Engineer: A tryptophan on Ribonuclease H, with a lysine and an arginine nearby, lies against the third helix of a 91-residue minibinder.

The target is: MSDIQIYTDGGCSGNPGPGAWAYIILHGQDRWSASEAAPDTTNNRMELSAVIAALVEVASRPEWASSSLEIYTDSEYVQKGITRWIRAWEANGWRTSNKQPVKNQDLWQRLRQLSSAHPVQWHWLGGHAGHPLNEECDRLVRQAIARQKT

The starting binder is: QPLTPTEAIGALFNAGVDILAHGDLSDEQRRELRPLVMRTLLALSWANDKPIQAPAGPPVFEGLTPDEREAQRFDEDGDAERRARKRRRRQ

Backbone model:
């Protein structure tokens, strides 16, 4: 059974404001990374986009079609959406109990669709020191935002 | 009713992912298509969050469950606690 490890991060300079996402994927001795800047976005959208972008990379590799994924994020928004909120959102047609549209529905649906193709274990990196790959994703995000300014 | 830009970009993203995952592509074709699909994700990332400097009115919490209220607070506060955690990790 092949395990794919995925580290993600996203963020903005301001909220809303210029932002970026990044991921690092590990498999065996191999490593892949990407990052991309976006104007006028939010921290939550960038955190979701980081995970989605990594899952697109996984989907594009047929040798990984049946792989298990280990996904690491420090986003409480992603954590709580996945573990608590998304089932109710799906059951209610992506509207809240007071009939408002669920924010970021577009990204939540894509995340659910892509992640459902694999067994996924989520690792929530709340407050832990010693997460060097998540810290590297943070650096990639900051660098991508900085490059956008020029 | 015409598609909004978000709906149109979403359809392009979905088609691209489907082709990457299930299409009969060579390795080179996949390498070339993947960045294009990633660009549609980027377009999605900003289109739905148009920078609405909406006036700060009181949040509407009436009729929401406790989980829905929490999710709405993340939408409004999205950054402060997470940024504080990142500062602590950098130290």
């Amino acid at each position: 059974m092949s395990d794919i490890q995925i580290y993600t991060d996203g963020g903005c300079s301001g909220n809303p404001g210029p932002g970026a996402w990044a991921y690092i994927i590990l498999h065996g001795q191999d490593r892949w990374s990407a990052s991309e800047a976006a104007p006028d976005t939010t921290n939550n959208r960038m955190e979701l986009s980081a995970v989605i972008a990594a899952l697109v990379e996984v989907a594009s590799r047929p040798e990984w079609a049946s792989s298990s994924l280990e996904i690491y994020t420090d986003s409480e928004y992603v954590q709580k959406g996945i573990t608590r909120w998304i089932r109710a959102w799906e059951a209610n047609g992506w509207r809240t109990s007071n009939k408002q549209p669920v924010k970021n529905q577009d990204l939540w649906q894509r995340l659910r669709q892509l992640s459902s193709a694999h067994p996924v274990q989520w690792h929530w990196l709340g407050g832990h020191a010693g997460h060097p790959l998540n810290e590297e994703c943070d650096r990639l995000v900051r660098q991508a935002i900085a490059r956008q300014k020029t | 009713q015409p598609l909004t830009p978000t709906e149109a970009i979403g359809a392009l993203f979905n088609a691209g992912v489907d082709i990457l995952a299930h299409g009969d592509l060579s390795d080179e074709q996949r390498r070339e298509l993947r960045p294009l699909v990633m660009r549609t994700l980027l377009a999605l990332s900003w289109a739905n969050d148009k920078p609405i400097q909406a006036p700060a009115g009181p949040p509407v919490f009436e009729g929401l469950t406790p989980d829905e209220r929490e999710a709405q607070r993340f939408d409004e506060d999205g950054d402060a606690e997470r940024r504080a955690r990142k500062r602590r990790r950098r130290q």

Analyst: Every structure and binding effect here is a computed estimate, untested by experiment. Substitutions are always in the binder, and each mutant builds on the working design, the best so far.

Engineer: Where does the L20V, L42F, E70D, F74Y mutant land relative to the start?

Analyst: Below it, as predicted. In helix 3, Tyr74 adds hydrogen bonds to target Glu76 and Lys80, but the shorter Asp70 loses the salt bridge to target Arg84. Binder Phe42 drops target Ala38, and nearby helix 2 hydrogen bonds disappear, so the losses may outweigh the gains.

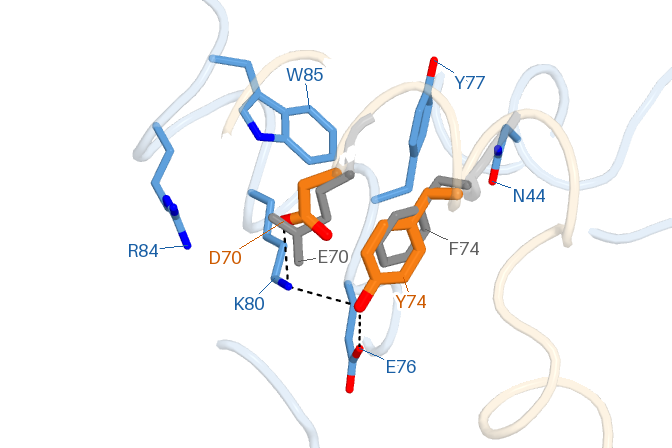
F74Y and E70D, with old side chains gray, new ones orange, and target residues including Glu76, Lys80 and Arg84 blue. These views use one predicted model apiece and draw its polar contacts as dashes; the discussion ignores those that don't recur across predictions.

Engineer: Tighter or looser binding after L20F and E62Q?

Analyst: Looser, in the prediction. Phe20 in helix 1 reaches target Ala59 as well as Ser60, and binder Gln62 keeps its backbone bond to target Asn98. The cost may lie in helix 2, which loses hydrogen bonds to target Arg45, Ser60 and Asp106.

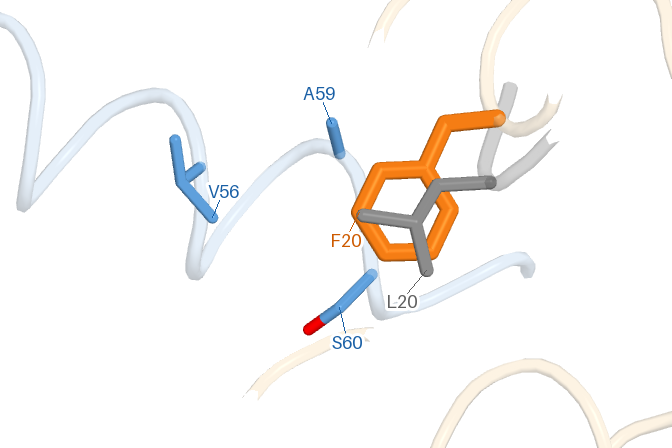
L20F near target Val56, Ala59 and Ser60, with the old binder overlaid on the new pose.

Engineer: Is the A21F, L41I, L64H, R85Y mutant a stronger binder?

Analyst: No, it is predicted to be far weaker. Binder Leu41 originally rests on target Ile52 and Ala53, and binder Leu64 on target Thr96 and Asn98. The mutant cannot be placed reliably, leaving no new contacts to explain the drop.

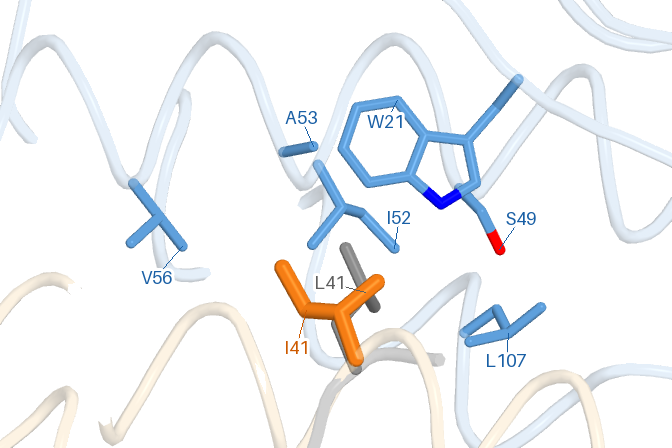
L41I with target residues including Ile52, Ala53 and Leu107.

Engineer: Where do L41R, E62Q, L64I and D79E land?

Analyst: Far below the working design, computationally, and again the binding geometry is uncertain. Binder Arg41 would bring charge to a hydrophobic patch, and lengthening binder Asp79 might disturb its hydrogen bond to target Asn43. Neither cause is isolated.

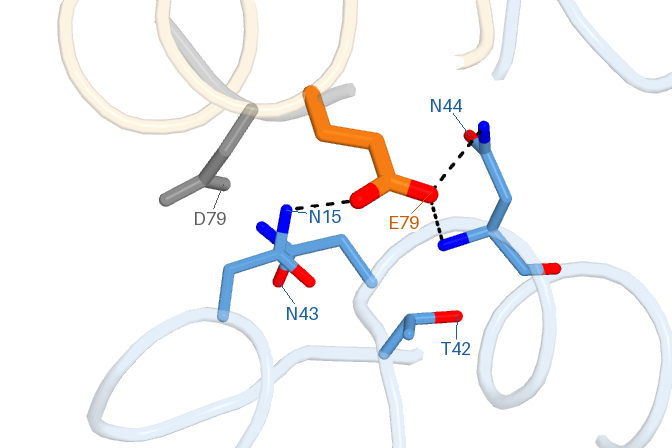
D79E with target Asn15, Thr42, Asn43 and Asn44.

Engineer: Tighter or looser after L41F and G78P?

Analyst: Much tighter, as modelled, and this becomes the working design. The binder shifts, and position 41 in helix 2 trades target Ile52 and Ala53 for Asp106, Leu107 and Arg110, while binder Met38 picks up target Ile52. In a binder loop, Pro78 settles against target Asn15 and Thr42. The aromatic ring may fill the space between target helices, and proline may stiffen the loop, but their contributions cannot be separated.

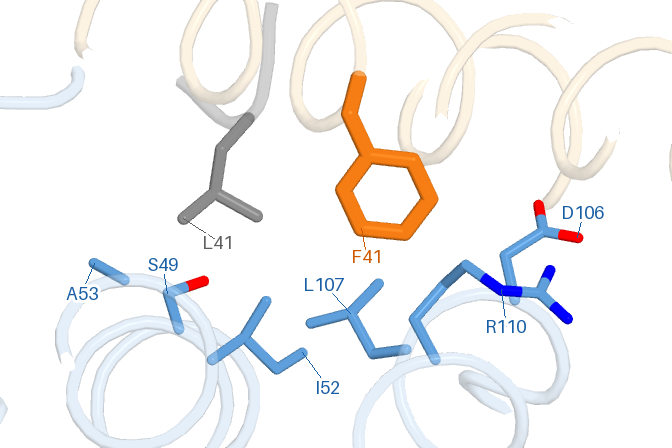
L41F among target Ile52, Ala53, Asp106, Leu107 and Arg110.

Engineer: Do V60T and Q72R make a stronger binder than that?

Analyst: No, predicted binding is equivalent. Binder Thr60 only grazes target Asn98, like the valine before it. Binder Arg72 just reaches the target loop around Thr96 and Gln100, apparently too lightly to help.

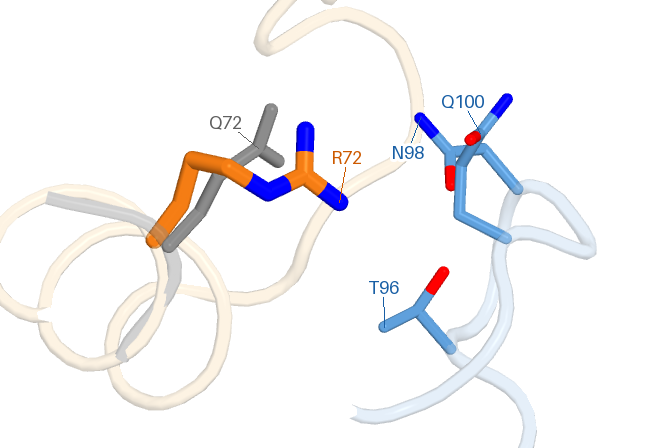
Q72R near target Thr96, Asn98 and Gln100.

Engineer: Where does the mutant with A21R and E81S land?

Analyst: On par in the predictions, so neither is kept. Binder Arg21 gains a hydrogen bond to the backbone of target Ala59. In helix 4, Ser81 gives up glutamate's hydrogen bonds to target Ser75, Glu76 and Tyr77, but also removes a negative charge near target Glu47. These effects may cancel.

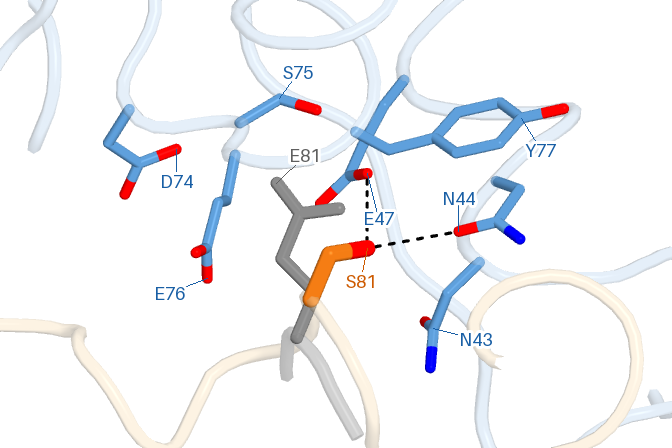
E81S with target Glu47, Ser75, Glu76 and Tyr77.

Engineer: Tighter or looser with L20F, S45F, D75T and R85M?

Analyst: Much looser is the expectation. Binder Phe45 leans on target Ser49 but cannot replace serine's hydrogen bonds to target Arg45 and Asp106. In the working design, binder Arg85 forms salt bridges with target Asp9, Glu47 and Asp74, which neutral methionine forfeits. The binder also shifts, and either polar loss could contribute.

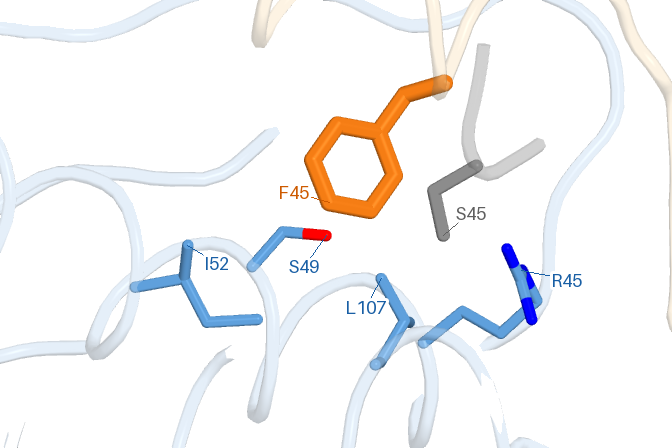
S45F near target Arg45 and Ser49, with the old binder overlaid on the new pose.

Engineer: Is the N14D, F41H mutant stronger?

Analyst: No, far weaker by prediction. Asp14 in helix 1 loses asparagine's hydrogen bond to target Gln113. Binder His41 hydrogen-bonds to target Ser49 and Arg110 but leaves Asp106 and Leu107. A polar ring may suit this partly hydrophobic patch poorly, though the new aspartate could share the blame.

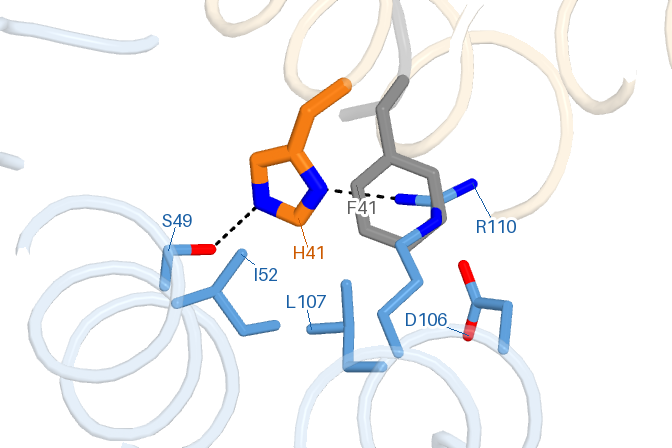
F41H among target Ser49, Asp106, Leu107 and Arg110.

Engineer: Where do G10A, P35R, P51A and F61W put the design?

Analyst: Above the working design in predicted binding, and all four carry forward. Direct contacts explain little: binder Ala10, Arg35 and Trp61 merely brush the target, and Ala51 makes no lasting contact. Replacing glycine and prolines within helices plausibly steadies them. Consistent with that, Ile52 and Gln53 of binder helix 2 now engage target Pro101.

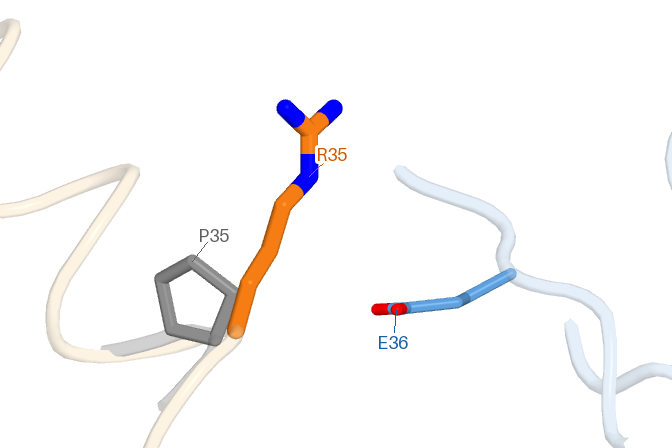
P35R beside target Glu36.

Engineer: Tighter or looser after W46Q, Q53E, D67E and D75E?

Analyst: Looser, as computed. Binder Gln46 keeps the bond to target Asp40's backbone but loses tryptophan's packing against target Pro16, Thr42 and Arg45. Binder Glu53 lets go of target Pro101 through Lys103, perhaps because glutamate cannot donate hydrogen bonds to backbone carbonyls. New bonds from binder Glu67 and Glu75 to target Trp85 and Tyr77, respectively, apparently fail to compensate.

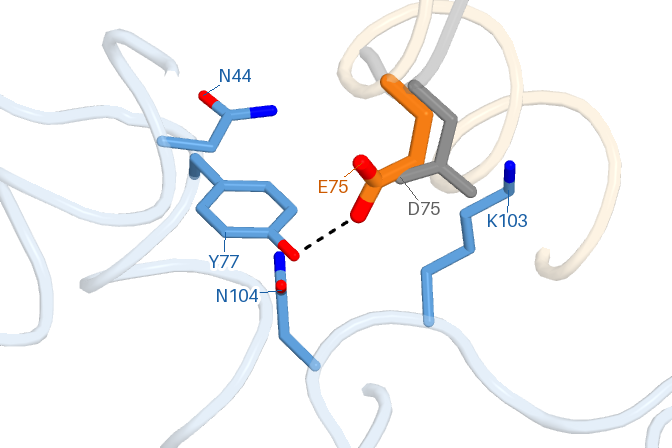
D75E with target Asn44, Tyr77, Lys103 and Asn104.

Engineer: Is the Q1M, A10G, R35P, V60T mutant a stronger binder?

Analyst: No, it is modelled as far weaker. Binder Thr60 adds a hydrogen bond to target Asn98 and loses the backbone bond to Gln100, while the other substituted positions hardly meet the target. Yet the binder shifts, and helix 1 loses contacts with target Ile52, Gln113 and Leu114. Restoring glycine and proline may unsettle the helices.

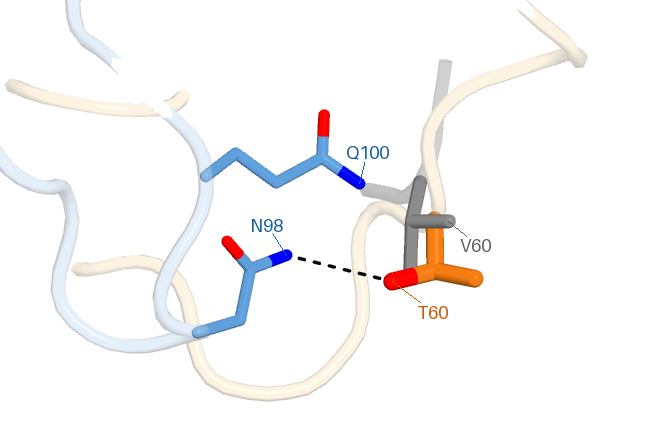
V60T beside target Asn98 and Gln100.

Engineer: Where does the combination of V60T, D67E, Q72R and E81S land?

Analyst: On par, by prediction, so the working design stands. Binder Thr60 and Glu67 add hydrogen bonds to target Asn98 and Trp85, while binder Arg72 and Ser81 lose those to target Gln100, Glu76 and Tyr77. The trade looks even, and suggests that V60T alone does not explain the previous drop.

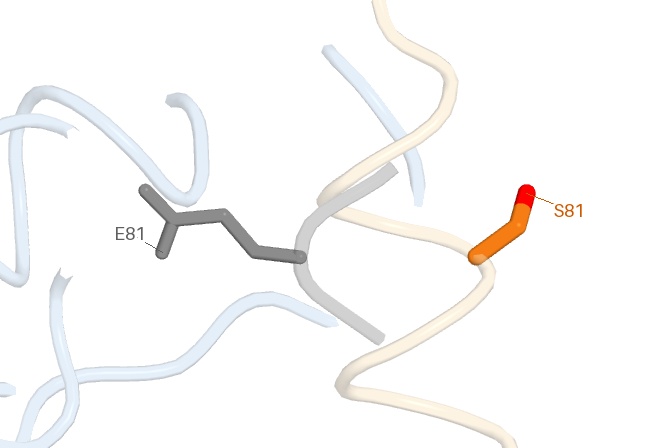
E81S with the old binder overlaid on the new pose and no target residue close enough to draw.

Engineer: Tighter or looser after R34H, W46K, L64Q and E68T?

Analyst: Neither, really, in the model, and none is kept. Binder His34 exchanges a salt bridge with target Glu57 for a bond to Ala53's backbone. Binder Lys46 replaces tryptophan's packing with a salt bridge to target Asp40, possibly a fair swap. Binder Gln64 largely releases the target loop, while binder Thr68 still holds its Thr96 and Ser97.

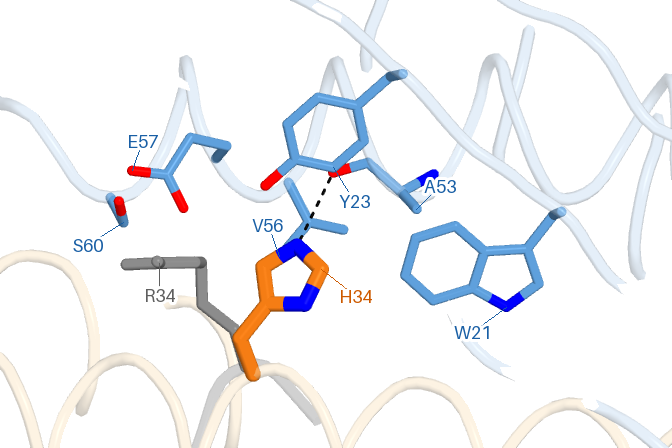
R34H with target Ala53, Val56 and Glu57.

Engineer: Do W46R, W61F, D67E and E81N give a stronger binder?

Analyst: No, weaker binding is expected. Binder Arg46 also pairs with target Asp40, but sits close to the like charge of target Arg45. Binder Phe61 and Asn81 have no persistent contacts, and binder Gln53 loses part of its hold. Repulsion may contribute, although no substitution is isolated.

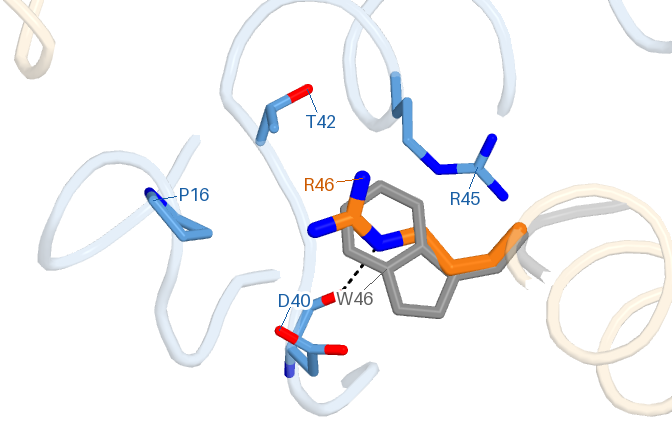
W46R with target Pro16, Asp40, Thr42 and Arg45.

Engineer: Which design comes out best overall?

Analyst: The one carrying G10A, P35R, L41F, P51A, F61W and G78P. It is predicted to bind far better than the start, with a confidently modelled interface.

Its sequence is: QPLTPTEAIAALFNAGVDILAHGDLSDEQRRELRRLVMRTFLALSWANDKAIQAPAGPPVWEGLTPDEREAQRFDEDPDAERRARKRRRRQ

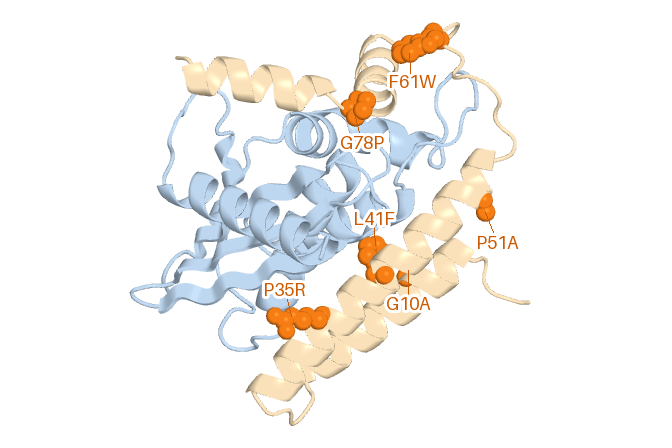
The final complex, with the target pale blue, the binder pale orange and side chains that differ from the start as orange spheres.

Engineer: What does this target want from a binder?

Analyst: The predictions favor hydrophobic side chains at binder Phe13, Met38 and Phe41, covering the target helices around Ile52, Leu107 and Arg110. Around them, they favor neutral hydrogen-bonding groups: binder Asn14 for target Gln113, binder Ser45 for target Arg45, and binder Gln53 for the target backbone at Pro101. Binder position 46 suits tryptophan, though lysine is tolerated in one combination.

Helix 3 lays Ala71 and Phe74 against target Trp85, with acidic side chains at 67 and 70 meeting target Arg84 and Lys80. Helix 4 offers Arg85, Arg88 and Arg89 to the target's acidic cluster of Asp9, Glu47, Asp74 and Asp138.

Because substitutions come in groups, individual preferences remain inferences. Within the binder, the predictions favor helix-friendly residues at 10, 35 and 51, and accommodate proline in the loop at 78. They argue against combinations that restore glycine at 10 and proline at 35, make 41 polar, put bulk at 45, make 14 or 53 acidic, or strip the positive charge from 85.